The target is UPF0291 protein LBUL_1264 from Lactobacillus delbrueckii subsp. bulgaricus.

Target sequence: MTEADQVRKRINELYKKKQESGLTEVEEAERKELHKQFIANFRAGFKQQLDSLVIVDDQGKDVTPDKAKQIQKKKVLR

Starting minibinder: SPYMPSLELVLELDEDTGILTITVYFVVGGVEEELVRVRMPVDAFARLEDPEAVIYDTLDRAKRKLLNQ

Here is the predicted structure of the unmutated complex.
Amino acid sequence: MTEADQVRKRINELYKKKQESGLTEVEEAERKELHKQFIANFRAGFKQQLDSLVIVDDQGKDVTPDKAKQIQKKKVLR
Amino acid sequence: SPYMPSLELVLELDEDTGILTITVYFVVGGVEEELVRVRMPVDAFARLEDPEAVIYDTLDRAKRKLLNQ
Repeated sequence: MTEADQVRKRINELYKKKQESGLTEVEEAERKELHKQFIANFRAGFKQQLDSLVIVDDQGKDVTPDKAKQIQKKKVLR
Repeated sequence: SPYMPSLELVLELDEDTGILTITVYFVVGGVEEELVRVRMPVDAFARLEDPEAVIYDTLDRAKRKLLNQ
């Protein structure tokens, strides 16, 4: 079982306990820490997404240059 | 190249409320545009059969929104 699987499993155990009988102060602190760890694992897993993006429409046209140009026009100098 | 377009996924957890915010940005040369934003309790996210599917669905929604602009 991976560390990420262990974190998720423990979160769900504490959620069930919270619904059934409530949590102690120590368990609430554990729950908050596990939430942070769980999300950190997702951040790490998706951190390197899409270094190079190609956007293709239904006709097979590469529209990436047009979309990049649109966003750069939103730079407004005051 | 600093001008290569990308999608950027940002996961934010409000530690006090336990609310997870998932945001996808379109990024070119340091300029960002928010495409999609989803919020849910992190406990609900953890209970899903496949939490990764939510991330992939959010990315897919962002790509579709970008195409339709």

All structures and binding effects here are computed estimates, which only experiments could confirm.

Problem: In the binder's first helix, F45 rests against target F38, I39 and F42. What does F45L do?

Solution: It is predicted to improve binding, and this design becomes the incumbent, the one on which further changes are made. L45 keeps target F38 and F42 but releases I39, while binder I22 gains target F46. The smaller side chain may help its neighbours settle onto this aromatic patch.

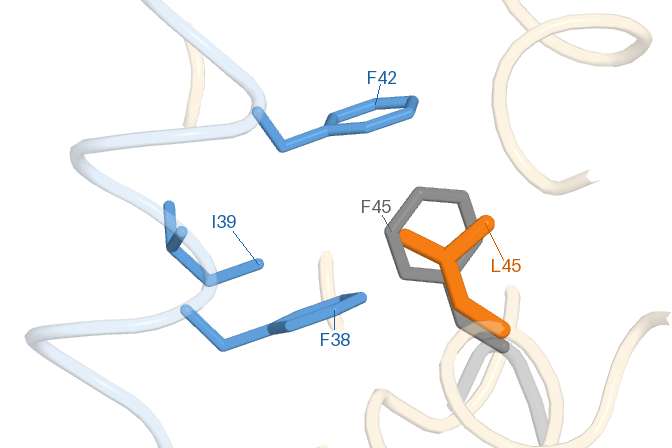
F45L beside target F38, I39 and F42, with the old side chain gray, the new one orange and target residues blue. In every panel, a dashed line is a polar contact in that particular model; only those that persist from model to model count as bonds in the text.

Problem: Binder loop residue M4 has no consistent target contact, and loop residue E49 only grazes target R8. How do M4N and E49P fare together?

Solution: The calculation finds little difference, so the incumbent stays. N4 finds no steady partner and P49 still just brushes R8, suggesting that neither side chain contributes much.

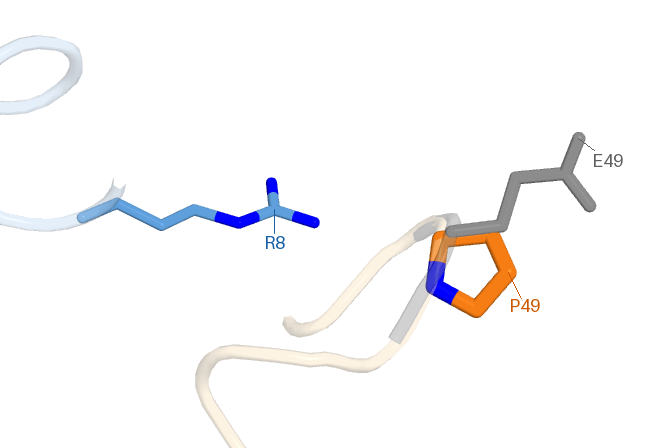
E49P next to target R8.

Problem: Binder I22 (second strand) and I55 (second helix) touch target F42 and F46, with I55 also reaching Q49. Binder A46 (first helix) meets target I11 and F38, and both A46 and loop residue L48 make backbone hydrogen bonds to target R8. What follows from I22Y, A46Q, L48D and I55T?

Solution: The design is strongly disfavored by the calculation and is dropped. It cannot be placed reliably on the target. Added polarity may spoil hydrophobic packing, but no single change can be blamed.

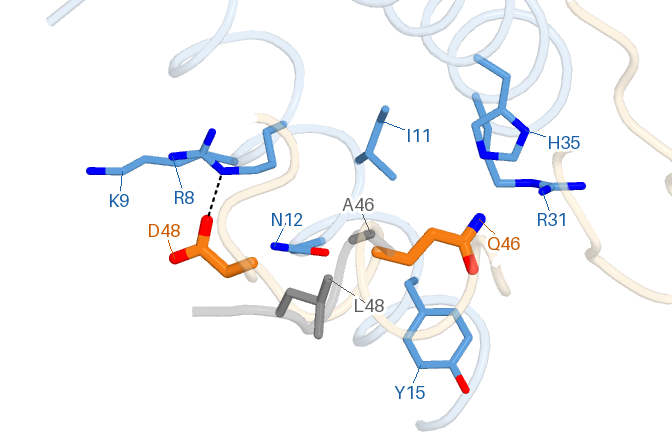
A46Q and L48D, with the old binder laid onto the new pose, near target R8, K9, I11, N12, Y15, R31 and H35.

Problem: On the binder's first strand, L11 touches target I39 and R43, and L13 touches H35 and K36. Binder T58 (second helix) meets target F46, while M4 has no steady partner. What comes of M4N, L11F, L13H and T58S?

Solution: The design is slightly superior by the score, and all four changes carry forward. F11 adds target F42 and F46, H13 moves to I39, and S58 keeps F46. The new phenyl ring plausibly suits the target's aromatic residues, though its effect is not isolated.

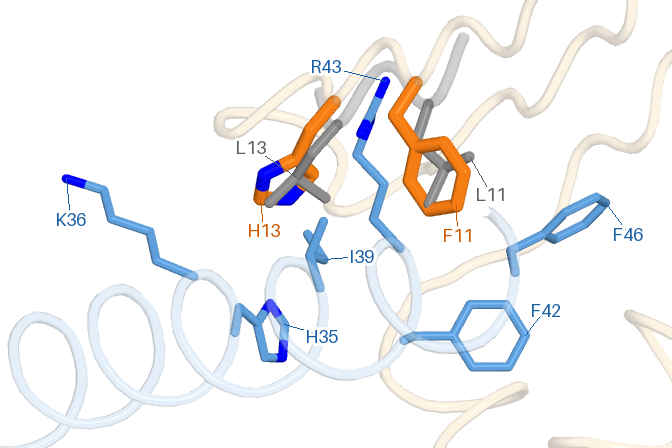
L11F and L13H with target H35, K36, I39, F42, R43 and F46.

Problem: Binder F11 lies against target I39, F42, R43 and F46, and L67 (second helix) against target I55, D57 and V63. How does a design with F11W and L67W compare?

Solution: It is expected to be a much weaker binder, and the incumbent stands. W11 loses target I39, W67 keeps the same partners, and the pose shifts, with binder L9 leaving target F46. One or both tryptophans may be too bulky for the earlier fit.

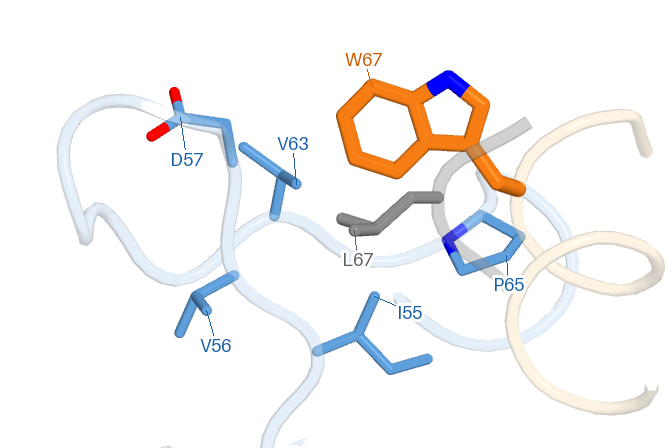
L67W among target I55, V56, D57, V63 and P65.

Problem: Binder D16 sits in a loop with no lasting target contact. What does the charge reversal D16K do?

Solution: This change is predicted to impair binding, so the incumbent remains. K16 also lacks a steady partner, while contacts along the first strand rearrange, with F11 losing target I39. The contacts offer no direct explanation.

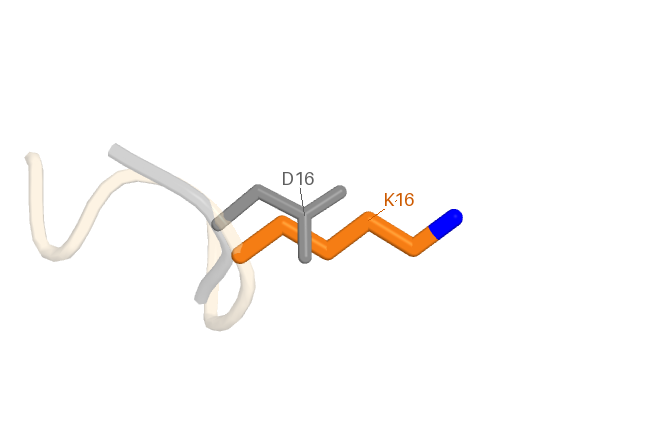
D16K, with no target residue close enough to draw.

Problem: In the binder's second helix, E52 lightly brushes target F42. How does E52D fare?

Solution: Predicted binding is about the same, and E52 is retained. D52 is just as marginal to F42, so the length of this acidic side chain seems to matter little.

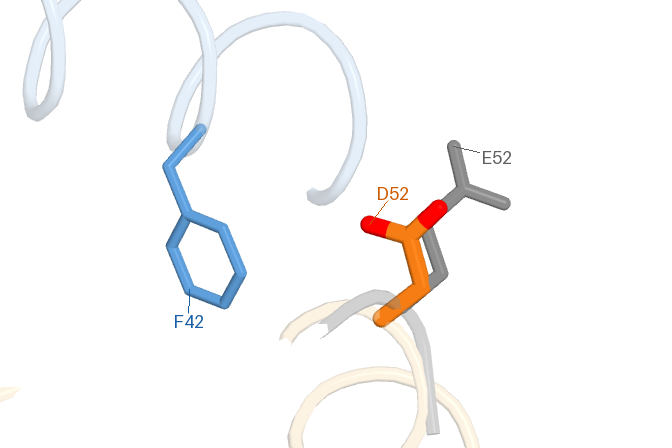
E52D beside target F42.

Problem: Binder L7, on the first strand, contacts target L50. What is the effect of L7W?

Solution: The design is roughly level by the score and is not adopted. W7 spreads across target L50, L53, I55 and P65, but binder F26 loses target T64 and K67. The gains and losses may cancel.

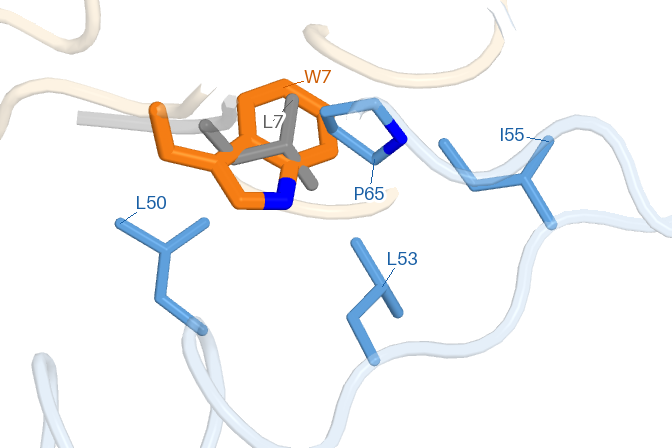
L7W with target L50, L53, I55 and P65.

Problem: Binder loop residue G29 makes a backbone hydrogen bond to target K75. What happens with G29L?

Solution: The calculation has no real preference, so glycine stays. L29 loses the bond and only skims target Q72, while binder Y3 gains target P65 and A68, perhaps in compensation.

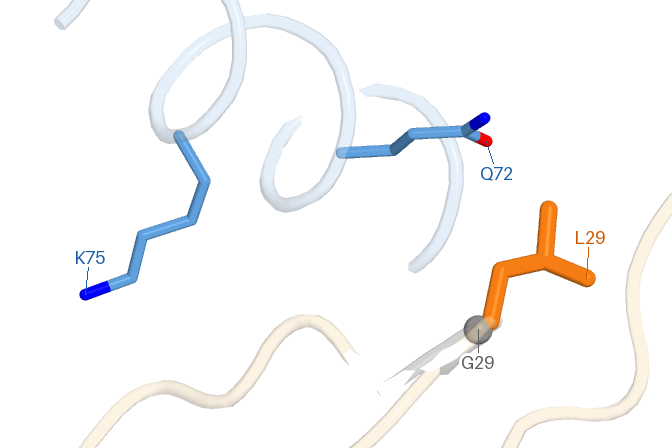
G29L near target Q72 and K75.

Problem: Binder F11 touches target I39, F42, R43 and F46, and E33 (third strand) touches I71. Binder V42 (first helix) meets target H35, F38 and I39, and P51 (second helix) meets R8. What do F11I, E33W, V42Y and P51W do?

Solution: Together they are predicted to destabilize the complex greatly, and none is kept. No dependable bound arrangement emerges. Removing the ring at 11 or crowding the helices with larger residues could each contribute.

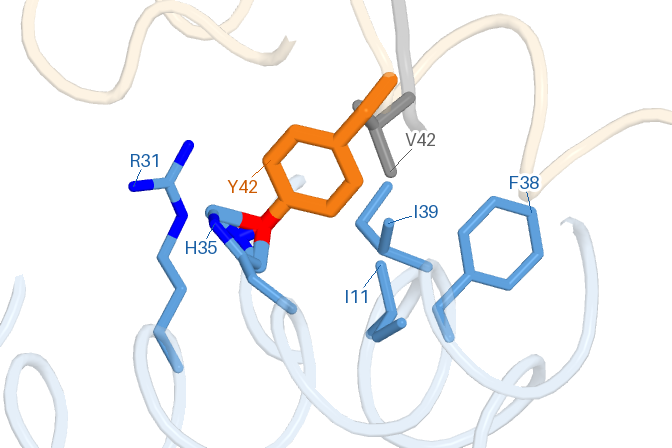
V42Y with target I11, R31, H35, F38 and I39.

Problem: Binder P5 (loop) and F26 (second strand) touch target T64 and A68, with F26 also reaching K67 and I71. Binder L45 meets target F38 and F42, while D60 (second helix) has no regular partner. How do P5A, F26D, L45F and D60N fare?

Solution: The design is inferior by the score and is set aside. In a shifted pose, A5 meets target R78, D26 touches P65 and forms a salt bridge with K67, F45 keeps both partners, and N60 reaches target I55. Binder F11 and I22 both lose target F46, which may outweigh the new salt bridge.

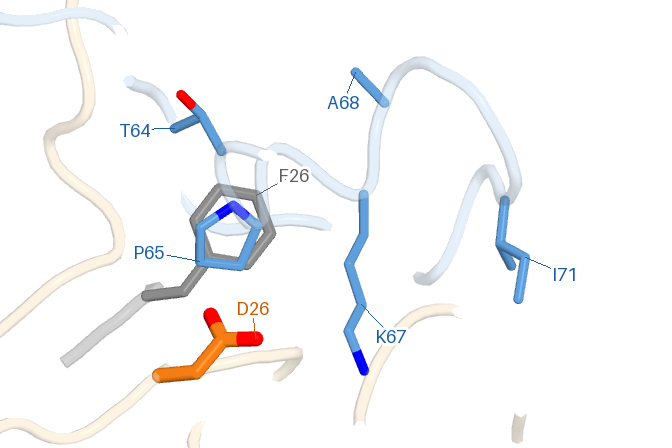
F26D among target T64, P65, K67, A68 and I71.

Problem: Binder E8 (first strand) grazes target L50, and K63 (second helix) touches target I55. Binder G29 and A46 make backbone hydrogen bonds to target K75 and R8 respectively, and A46 also meets F38. What results from E8M, G29S, A46Q and K63V?

Solution: A far weaker binder is expected, so the incumbent holds. The pose is too uncertain to assign contacts. Both designs containing A46Q fare very poorly, hinting at limited room there, but each carries other changes.

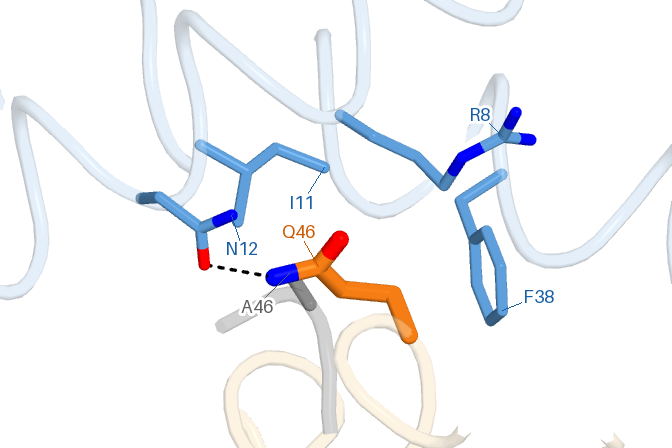
A46Q near target R8, I11, N12 and F38.

Problem: In the second helix, binder I55 touches target F42, G45, F46 and Q49, and binder K63 touches the target's own I55. What do I55L and K63M do?

Solution: The pair is predicted to impair binding severely and is discarded. L55 retains only target F42 and F46, M63 moves to target K67, and binder F11 and I22 lose F46. Isoleucine's branching may suit this surface, although the change at 63 could also be responsible.

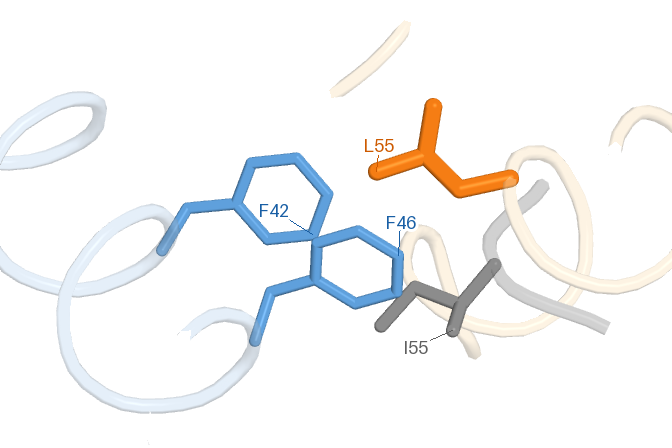
I55L beside target F42 and F46, with the old binder laid onto the new pose.

Problem: Binder L59, in the second helix, lies against target F46, Q49 and L50. How does L59M compare?

Solution: The computed stability of the complex hardly moves, and leucine stays. M59 adds target L53, while binder L66 and Q69 lose backbone hydrogen bonds to target K67. The site appears to accept either hydrophobic side chain.

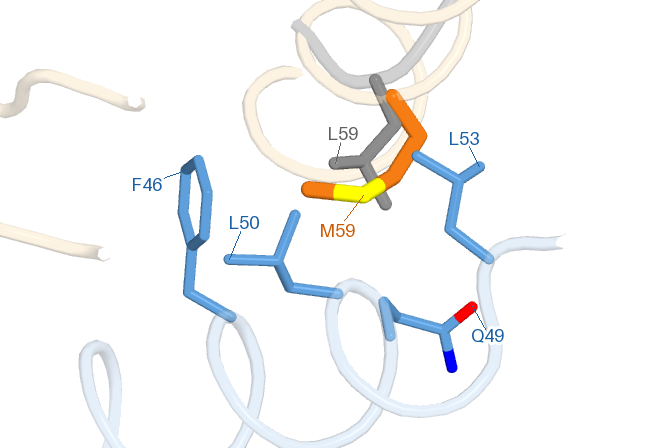
L59M with target F46, Q49, L50 and L53.

Problem: Binder F11 contacts target I39, F42, R43 and F46, and H13 contacts I39. Binder L45 meets target F38 and F42, and Y56 (second helix) meets Q49. What happens when the reversions F11L, H13L and L45F join Y56R?

Solution: The calculation disfavors this design, leaving the incumbent in place. L13 and F45 keep the same partners and R56 hydrogen-bonds to target Q49, but L11 loses target F46, and binder I22 loses F42 and F46. Thinner coverage of those rings is a plausible cause.

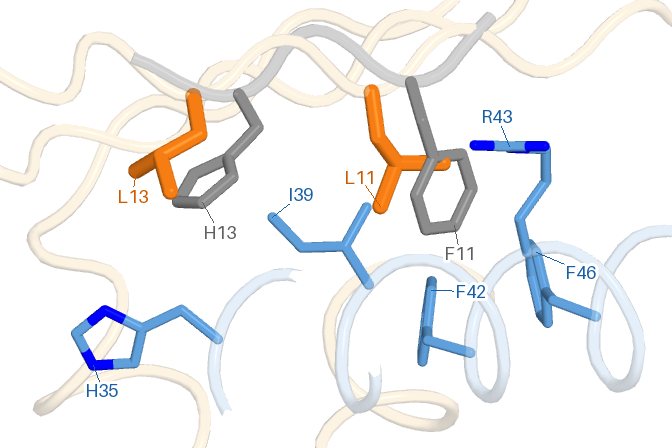
F11L and H13L with target H35, I39, F42, R43 and F46.

Problem: Neither binder D16, in its loop, nor A62, in the second helix, holds a steady target contact. What do D16K and A62V do together?

Solution: They are predicted to stabilize the complex, and both enter the incumbent. K16 still has no steady partner and V62 only grazes target L53, but the pose shifts, bringing binder L7, F26 and L66 onto target P65. Since D16K alone is disfavored on the same background, the gain points to A62V, at least alongside K16. Valine's extra bulk may act indirectly by adjusting how the helix sits.

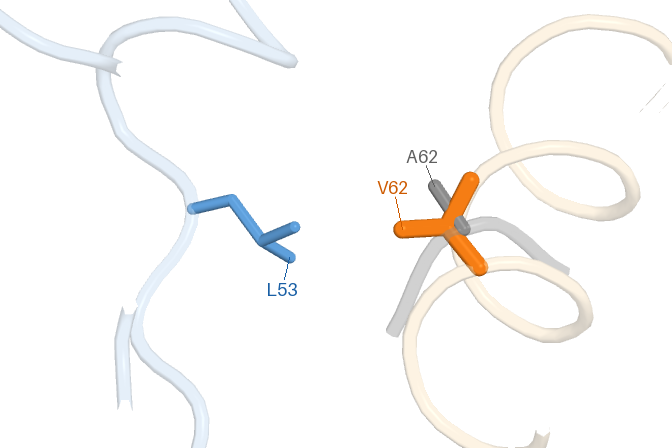
A62V beside target L53.

That design is the best overall and is expected to be a far stronger binder than the start. It carries M4N, L11F, L13H, D16K, F45L, T58S and A62V, and its interface is predicted with confidence.

Final sequence: SPYNPSLELVFEHDEKTGILTITVYFVVGGVEEELVRVRMPVDALARLEDPEAVIYDSLDRVKRKLLNQ

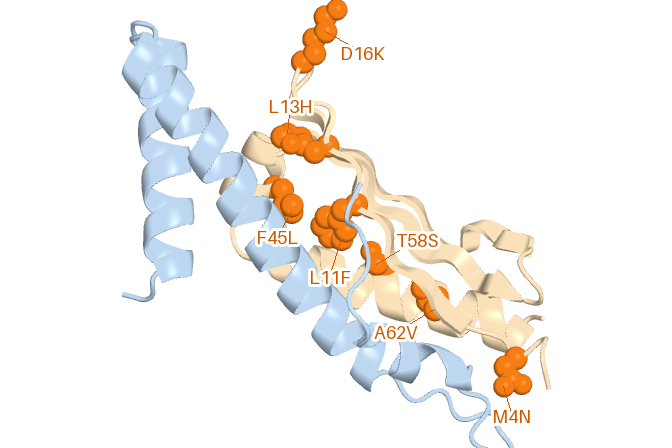
The final complex, with the target pale blue, the binder pale orange and side chains that differ from the start as orange spheres.

Against this target, the predictions favor close hydrophobic coverage of the helical face formed by F38, I39, F42 and F46. On the binder, that means leucine rather than phenylalanine at 45, probably phenylalanine at 11, and retained aliphatic residues at I22, V42 and I55, with leucine or methionine at 59.

At the polar edge, the favored model has an acidic binder D43 pairing with target R31 and hydrogen-bonding to H35, and a small A46 whose backbone bonds to target R8 and N12. On the other side, binder L7, F26, K63, L66 and L67 together cover target loop residues I55, D57 and P65, and valine is preferred to alanine at binder position 62 when K16 is present.

The predictions disfavor D16K alone, along with combinations that put polar or very bulky residues into the central interface or pull the binder's strands away from target F46. Extra contacts, such as those of binder W7 or M59, are not enough in themselves to improve predicted binding.